# Minibinder variants against a betaproteobacterial cyclic nucleotide-binding domain-containing protein

The target is a cyclic nucleotide-binding domain-containing protein from Betaproteobacteria.

Target sequence: MSLVIDTLRTSTITEELSDAEVDILAGLFEVRDYKAGEAIVQPNGDHPDNLYILAHGDIEVRLQSGEGESTIHVLKPGDLAGMITFVGGAASQVSAALYAVGNTKVLSLERARFESLINSHPMIVYKVMRGVARNMHGIVRRVNVQSAELSNYIYRTHGRY

Starting binder sequence: MNEYIKEFVDAFVKLAKQSDHSELFLDLARNVYEIYKASGELTEDEAEELDRIIEELEEYIKSR

A model of the two together, with the target as the first chain:
Amino acid sequence: MSLVIDTLRTSTITEELSDAEVDILAGLFEVRDYKAGEAIVQPNGDHPDNLYILAHGDIEVRLQSGEGESTIHVLKPGDLAGMITFVGGAASQVSAALYAVGNTKVLSLERARFESLINSHPMIVYKVMRGVARNMHGIVRRVNVQSAELSNYIYRTHGRY
Amino acid sequence: MNEYIKEFVDAFVKLAKQSDHSELFLDLARNVYEIYKASGELTEDEAEELDRIIEELEEYIKSR
Repeated sequence: MSLVIDTLRTSTITEELSDAEVDILAGLFEVRDYKAGEAIVQPNGDHPDNLYILAHGDIEVRLQSGEGESTIHVLKPGDLAGMITFVGGAASQVSAALYAVGNTKVLSLERARFESLINSHPMIVYKVMRGVARNMHGIVRRVNVQSAELSNYIYRTHGRY
Repeated sequence: MNEYIKEFVDAFVKLAKQSDHSELFLDLARNVYEIYKASGELTEDEAEELDRIIEELEEYIKSR
């Protein structure tokens, strides 16, 4: 069975799609192979308006700063990247770079190809965009919980005079 | 903090304005807004701004 279809069927962005709708969506994705250390998204380069789904391997997310690059996150199979710019966010956001850790397979969807469905298959666009929004919400909620736990840890430490 | 929520709603407004199915994408904007509102992650000011943005889109669609 196709890597693209298998990956999409387990993704949160297809939860509400029929099998026929998944087949249509799958036709818009491209599979890209990367070797260890290879850049998927270049630091400070042109920022592609692509949605990425990690199918195999690991991806380091590195944030460019004045002191160089810092790894801020590692994506695992099933994770999404590029959600904000894909939805239509401004390219002026803080630049992050994506690097393959080992042999890595990534599904890539261009926003323009996806938006070509807006009149012919509007329910695919609706369901996928809602799925992206839900995924992003889940990430933000998890980060907020971790921040509260860290604050509680610091409070207990300082309370030990 | 929740700047991405406004970016998502703004993007769905743009989709609605570009589409022959503008009421569907108005519904998308409302649906996503309600998801974030129900989570308790919006301040009163943020919710009022997003309500206004969605209401303006509704008026835009009606006037076309």

All structures and outcomes below are computational predictions, and none has been tested experimentally.

## Leu24→Ala + Phe25→Leu + Ser39→Arg

This variant underperforms the starting design, its parent, by a wide margin in silico. In the parent's second helix, Leu24 rests on target Pro122, Met123 and Tyr126, and Phe25 on target Ile118, Pro122 and Val125, while Ser39 only grazes target His137. The variant cannot be placed reliably, but shrinking two adjacent hydrophobic side chains plausibly leaves their patch poorly covered.

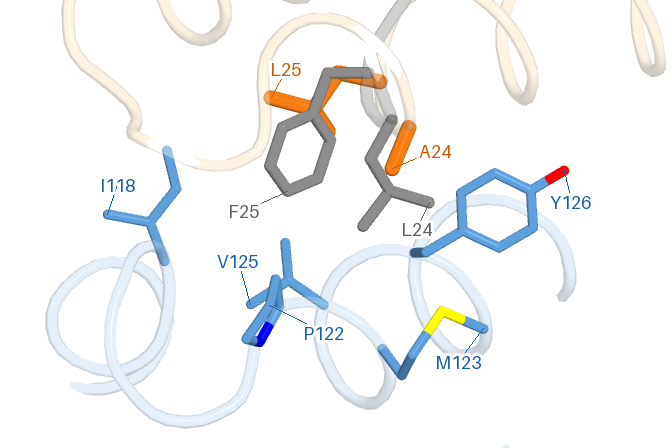
Phe25→Leu and Leu24→Ala laid onto the parent's pose near target Ile118, Pro122 and Tyr126, with old side chains gray, new ones orange and target residues blue. Here and below, any dashes link polar atoms that lie close in one sampled model; only those that persist from model to model count as bonds in the text.

## Phe8→Arg + Leu15→Val + Ile35→Met

In silico, these mutations greatly underperform the parent and leave the binding mode unresolved. Phe8, in the binder's first helix, occupies a nonpolar site formed by target Ile84, Val87, Ala133 and Met136, where a charged arginine would be costly to bury. Valine may also fall short of target Glu115, Ile118 and Met129, which Leu15 reaches. The binder's Ile35 has little contact to lose.

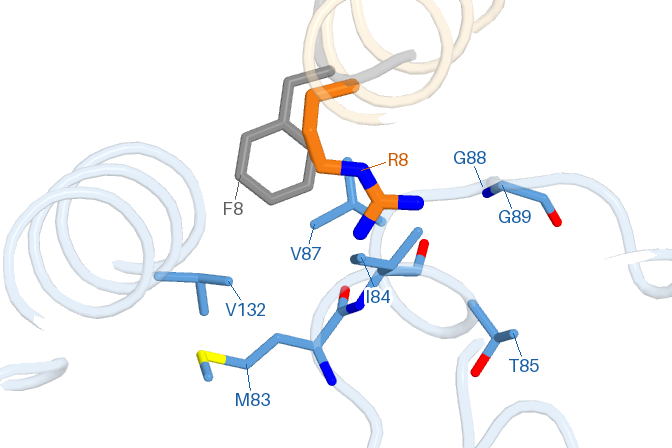
Phe8→Arg overlaid on the parent's pose, near target Ile84, Val87 and Val132.

## Phe12→Leu + Phe25→Tyr + Leu28→Lys + Tyr36→Leu

The variant strongly underperforms in silico, with no dependable pose. In the parent, Phe12 contacts target Val87 and Met129, Leu28 lies against target Tyr126 and Arg130, and Tyr36 hydrogen-bonds to the backbone of target Ala133. The mutations shrink the first contact, put a positive charge near the arginine and remove the hydrogen-bonding group. Tyr25 also brings a hydroxyl to a nonpolar patch. Any of these could contribute.

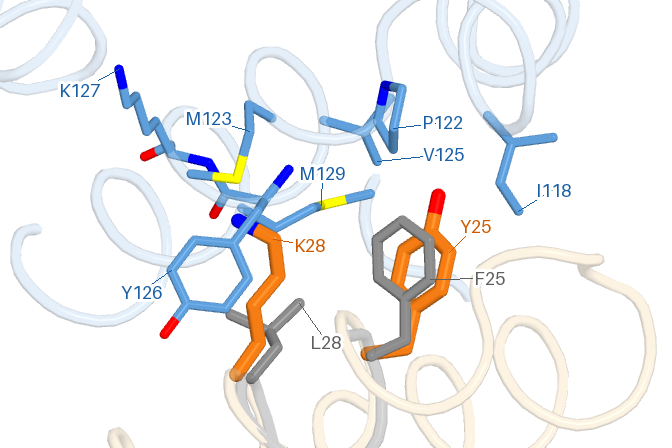
Phe25→Tyr and Leu28→Lys placed on the parent's pose, beside target Pro122, Val125 and Tyr126.

## Tyr4→Gln + Leu15→Ile + Phe25→Tyr + Tyr36→Val

Here the design underperforms severely in silico, and its placement is uncertain. The parent's Tyr4 covers target Ile84, Met136 and Val140, and its Tyr36 covers target Ala133 and His137. Glutamine and valine offer less hydrophobic surface, which probably weakens this end of the interface. Their effects cannot be separated from the altered branching at binder position 15 or the hydroxyl at 25.

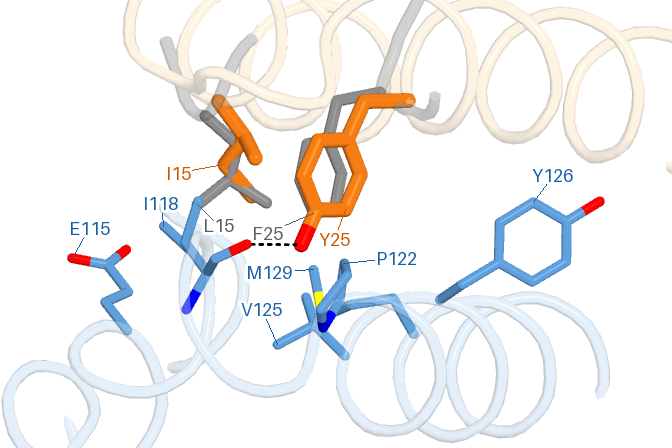
Phe25→Tyr and Leu15→Ile with target Glu115, Ile118, Val125 and Met129.

## Gln18→Thr + Ser19→Gly + Phe25→Tyr + Glu41→Asp

The parent far outperforms this variant in silico. No reliable complex emerges. The parent's loop residues Ser19 and Glu41 hydrogen-bond to target Asn119 and His137, respectively, while Gln18 only brushes target Ile118. Glycine removes the serine hydroxyl and may loosen the loop, and aspartate has less reach than glutamate. Tyr25 recurs in another losing combination, which casts suspicion on it without isolating it.

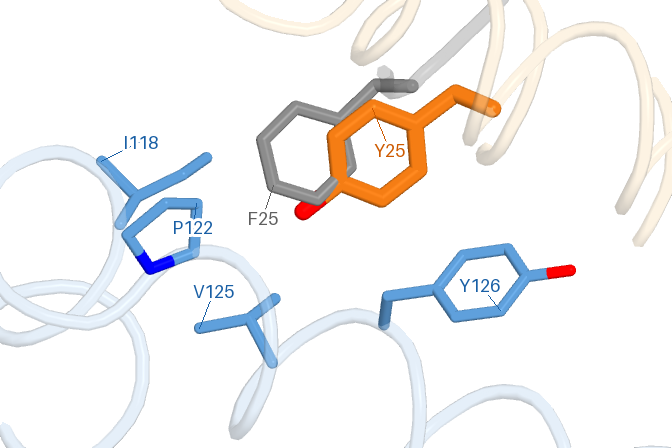
Phe25→Tyr among target Ile118, Pro122, Val125 and Tyr126.

## Leu15→Glu + Ile35→Val + Tyr36→Arg + Glu41→Asn

This combination underperforms heavily in silico and lacks a well-defined pose. Replacing the binder's Leu15 puts a carboxylate near target Glu115 and the nonpolar Ile118 and Met129, a likely mismatch. Arg36 substitutes a flexible cation for the ring that lay on target Ala133 and His137. Asn41 changes another partner of that histidine, whereas Val35 trims a marginal contact.

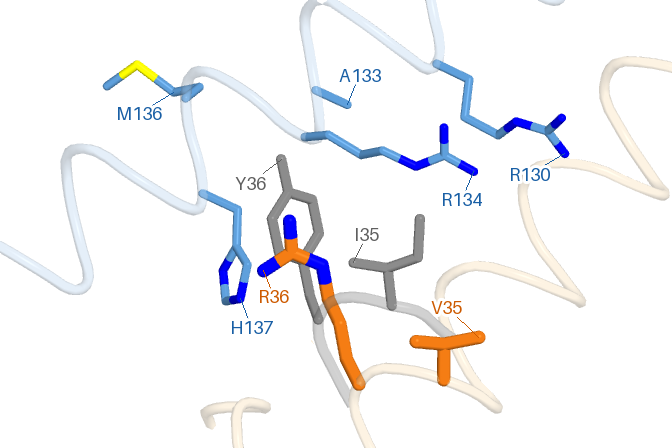
Tyr36→Arg and Ile35→Val superimposed on the parent's pose, near target Ala133, Arg134 and His137.

## Glu7→His + Phe8→Val + Leu24→Phe

Again the variant substantially underperforms in silico. Without a trustworthy pose, one can only infer that valine is too small to fill the site of the binder's Phe8. Phe24 adds bulk where leucine met target Pro122, Met123 and Tyr126, and His7 replaces a glutamate that scarcely reaches target Ile84 and Gly89.

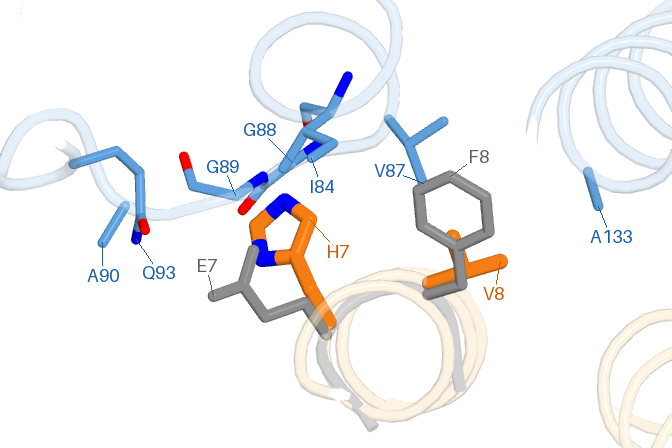
Phe8→Val and Glu7→His set on the parent's pose, near target Ile84, Val87 and Gly89.

## Glu7→Lys + Phe8→Tyr + Asp20→Met

These mutations also underperform the parent markedly in silico, with no settled binding mode. Tyr8 keeps the binder's aromatic ring, but its hydroxyl may be hard to accommodate in a nonpolar site. Lys7 reverses a peripheral charge. The parent's Asp20 contacts target Asn119 and bonds to it through the backbone, a bond that methionine could in principle retain.

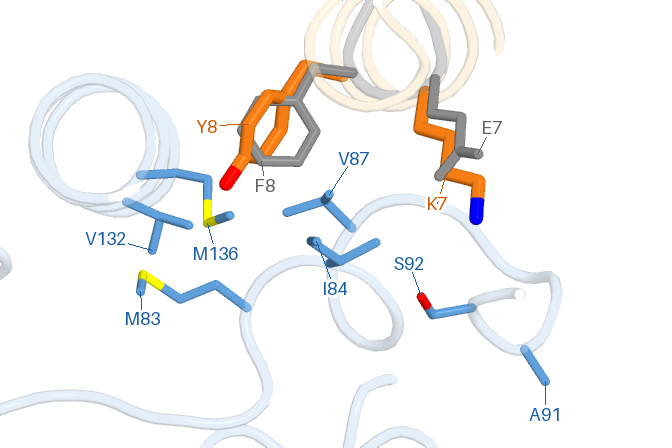
Phe8→Tyr and Glu7→Lys with target Ile84, Val87, Ser92 and Met136.

## Phe8→Trp + Leu24→Asp + Phe25→Tyr + Ile35→Trp

In silico, the variant underperforms by a large margin, and its position on the target is unclear. Tryptophan may overfill the site of the binder's Phe8, and also adds bulk at the lightly engaged position 35. Asp24 and Tyr25 together add polarity to the face that meets target Pro122. The starting design remains the parent.

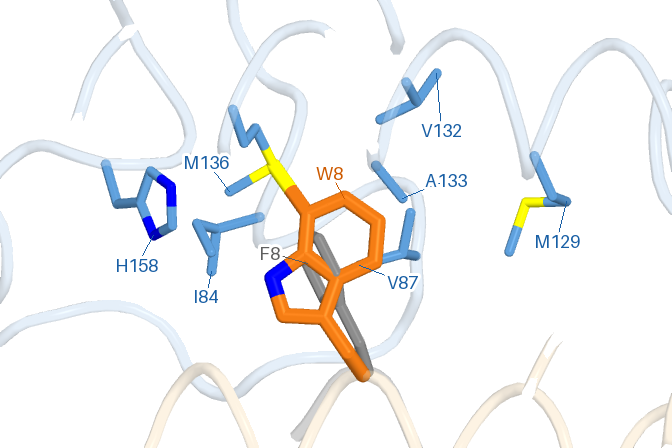
Phe8→Trp surrounded by target Ile84, Val87, Val132 and Met136.

## Gln18→Arg + Val32→Glu + Ile35→Tyr

This variant outperforms the parent in silico and replaces it. Where Gln18 hardly met target Ile118, Arg18 forms a salt bridge with target Glu115. Val32 lay on target Arg130 and Ala133; Glu32 keeps the alanine contact and hydrogen-bonds to target His137. Tyr35 turns a marginal position into one that rests on that histidine and hydrogen-bonds to target Arg141.

The binder's Phe8 and Phe12 gain contacts with target Val132 and Ala133, respectively. Its Ser19 and His21 lose their hydrogen bonds to target Asn119, and Phe25 leaves target Pro122. Longer side chains pairing with polar residues around the hydrophobic core plausibly explain the gain, though no single mutation can be credited.

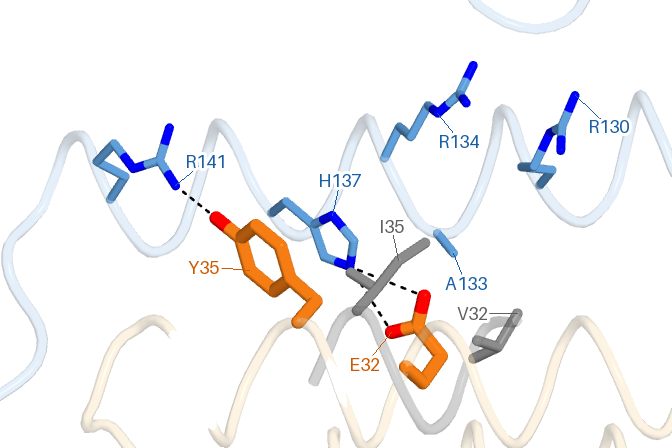
Val32→Glu and Ile35→Tyr with target Ala133, His137 and Arg141.

## Glu7→Asp + Asn31→Ser + Tyr35→Ile

The variant greatly underperforms its new parent in silico. Ile35 still touches target His137 but cannot hydrogen-bond to target Arg141. Asp7 shifts from target Ile84 and Gly89 to Gly88 and Gly89, and Ser31 gives up a faint contact with target Tyr126. The binder's Phe8, Phe12 and Phe25 also lose target Val132, Ala133 and Tyr126, respectively, suggesting a looser fit across the core.

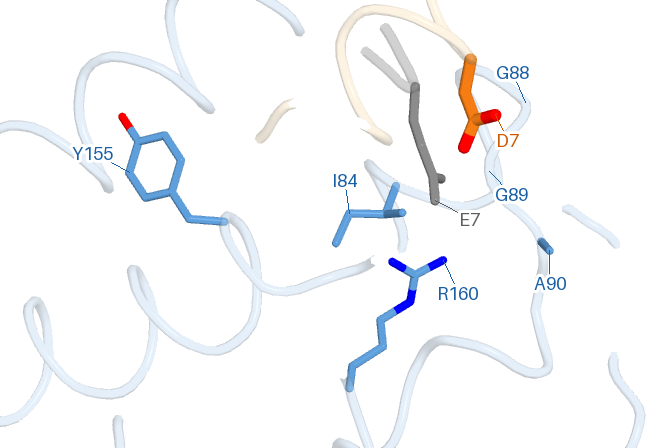
Glu7→Asp near target Ile84, Gly88 and Gly89.

## Glu7→Ile + Leu28→Glu + Glu41→Leu

Despite the parent being changed at both helices and a loop, this variant underperforms in silico by less than the previous one, though still plainly. Glu28 forms a salt bridge with target Arg130 but loses the leucine's contact with target Tyr126. Ile7 only skims the region around target Ile84, and Leu41 meets target Asn144 where glutamate grazed Val140.

The binder's Leu15 gains target Val125, but Tyr4, Asp20 and Leu24 lose target Ile84, Asn119 and Pro122, respectively. The new ion pair apparently does not compensate for the lost packing.

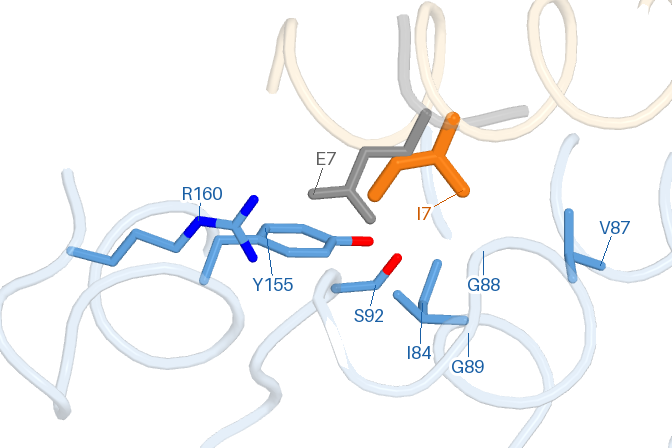
Glu7→Ile near target Ile84, Val87, Gly88 and Ser92.

## Phe8→Leu + Ala11→Ile + Arg18→Trp + Asp20→Lys

The parent outperforms this variant by a wide margin in silico. Leu8 retains target Ala133 and Met136 but no longer reaches Ile84, Val87 or Val132. Trp18 lies on target Glu115 and Ile118 at the expense of the salt bridge, and the binder's Leu15 loses target Met129. Ile11 and Lys20 keep their predecessors' contacts with target Val87 and Asn119, respectively. An underfilled core and the missing charge pair are the likeliest causes.

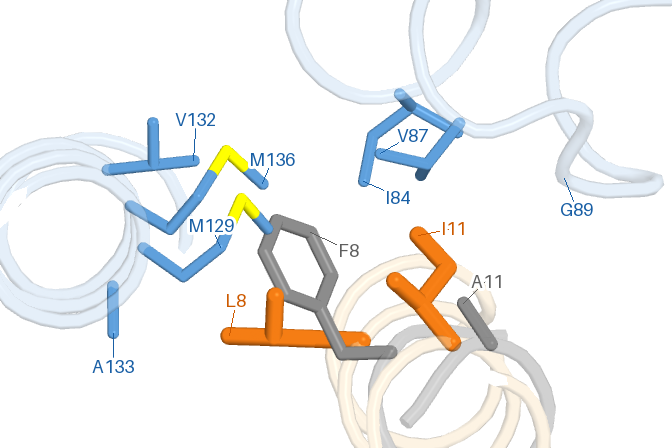
Phe8→Leu and Ala11→Ile with target Val87, Val132, Ala133 and Met136.

## Phe8→Leu + Arg18→Pro + Tyr35→Phe + Glu41→Lys

This set strongly underperforms in silico and yields no credible pose. Leu8 again reduces the binder's central hydrophobic side chain. Pro18 cannot pair with target Glu115 and may distort the first helix, while Phe35 lacks the hydroxyl that bonded to target Arg141. Lys41 reverses the charge of a loop residue only loosely associated with target Val140.

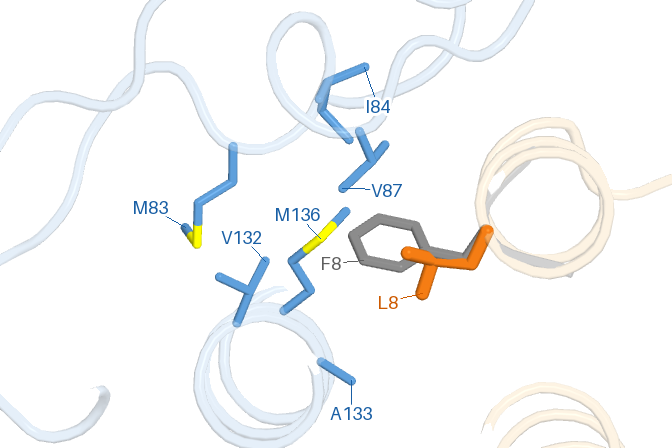
Phe8→Leu amid target Ile84, Val87, Val132 and Met136.

## Leu28→Val + Asn31→Trp + Tyr35→Asp

In silico, the design underperforms severely and cannot be positioned with confidence. All the mutations lie along the binder's second helix. Valine may be too short to span target Tyr126 and Arg130 as Leu28 does, and Trp31 introduces bulk where asparagine made little contact. Asp35 could suit target Arg141 in charge, but lacks the reach and ring of the tyrosine.

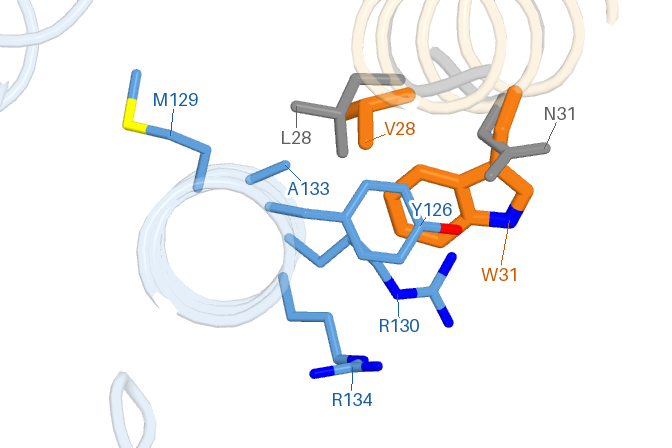
Leu28→Val and Asn31→Trp mapped onto the parent's pose, near target Tyr126, Arg130 and Arg134.

## Glu7→Asp + Leu15→Tyr + Leu24→Glu + Ser39→Glu

The variant outperforms the parent in silico and becomes the new parent. Tyr15 preserves leucine's packing against target Glu115 and Ile118, exchanges Met129 for Val125, and adds a hydrogen bond to Glu115. Its ring and hydroxyl seem well matched to this boundary between nonpolar and charged surface. Glu39 forms a salt bridge with target Arg141, where serine had no persistent contact.

Asp7 trades target Ile84 for a hydrogen bond to Gln93 and keeps Gly89. The same mutation appeared in a losing variant, so its value may depend on context. Glu24 retains target Met123 and Tyr126 but not Pro122, indicating that this position can tolerate a long charged side chain.

Elsewhere, the binder's Lys14 pairs with target Glu115, Arg18 gains target Ile118 and His21 gains target Met123. Its Phe12 loses target Ala133, and Asp20 leaves target Asn119.

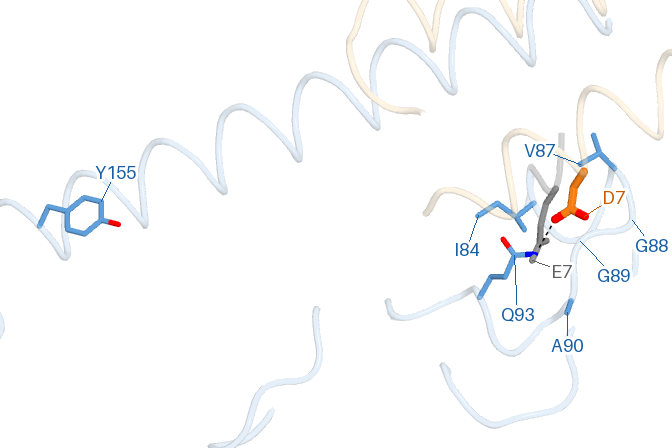
Glu7→Asp near target Ile84, Gly89 and Gln93.

## Ala11→Phe + Lys14→Arg + Arg18→Lys

This variant underperforms the parent by a large margin in silico. Phe11 lies on target Val87 and Met129, where alanine only grazed Val87. Arg14 bonds to the backbone of target Val87, abandoning lysine's salt bridge with target Glu115, while Lys18 preserves the arginine's contacts.

The binder's Tyr4, Tyr15 and Ser19 gain contacts with target His137, Phe114 and Ile118, respectively. However, His21 and Glu24 lose target Met123, and Glu24 also loses target Tyr126. The added bulk may shift the binder off that edge, although the contacts do not fully explain so large a drop.

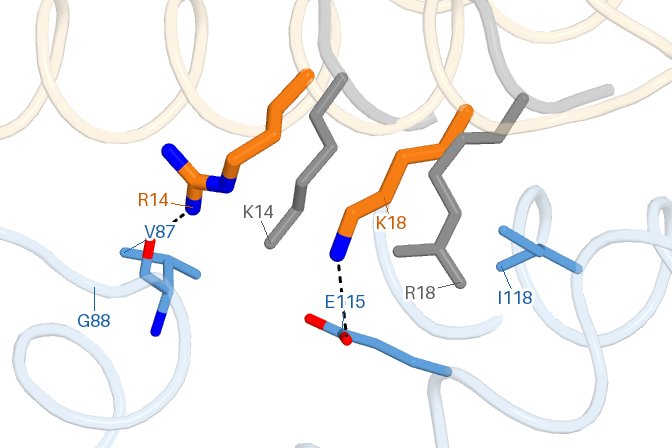
Arg18→Lys and Lys14→Arg with target Val87, Glu115 and Ile118.

## Final design and interface preferences

The best design carries Glu7→Asp + Leu15→Tyr + Gln18→Arg + Leu24→Glu + Val32→Glu + Ile35→Tyr + Ser39→Glu. It far outperforms the starting design in silico, and its interface is predicted with confidence.

Final binder sequence: MNEYIKDFVDAFVKYAKRSDHSEEFLDLARNEYEYYKAEGELTEDEAEELDRIIEELEEYIKSR

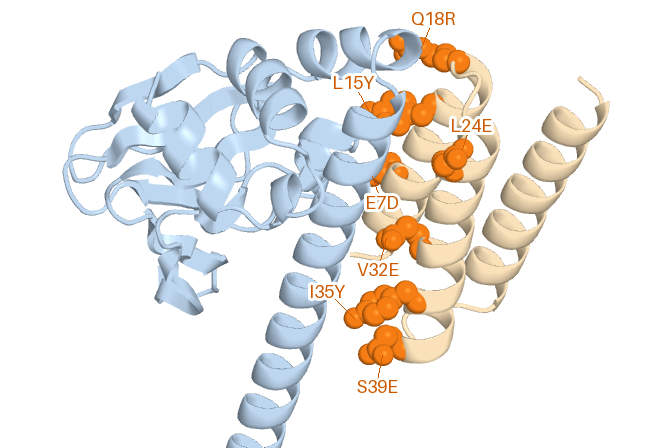
The whole final complex, with the target pale blue, the binder pale orange and side chains that differ from the start shown as orange spheres.

The predictions favor a hydrophobic, largely aromatic core on the binder. Phe8 fills the site formed by target Val87, Val132, Ala133 and Met136, flanked by Tyr4 on target Ile84, Met136 and Val140 and Phe12 on target Met129. Phe25 covers target Ile118, Pro122, Val125 and Tyr126, Leu28 spans target Tyr126 and Arg130, and Tyr36 lies on target His137 and Val140.

Around this core, they favor complementary polar groups. Target Glu115 pairs with the binder's Lys14, Tyr15 and Arg18. Target His137 meets Glu32 and Tyr35, and target Arg141 pairs with Glu39. The binder's Asp7 and Glu41 hydrogen-bond to target Gln93 and Asn144, respectively, while hydrogen bonds to target Asn119 appear dispensable.

The predictions disfavor replacing the binder's Phe8, Phe25, Leu28 or Tyr36, enlarging Ala11, or removing Tyr35 or the positive charge at position 18. Because every variant combines mutations, these preferences are inferred from patterns rather than established for single residues.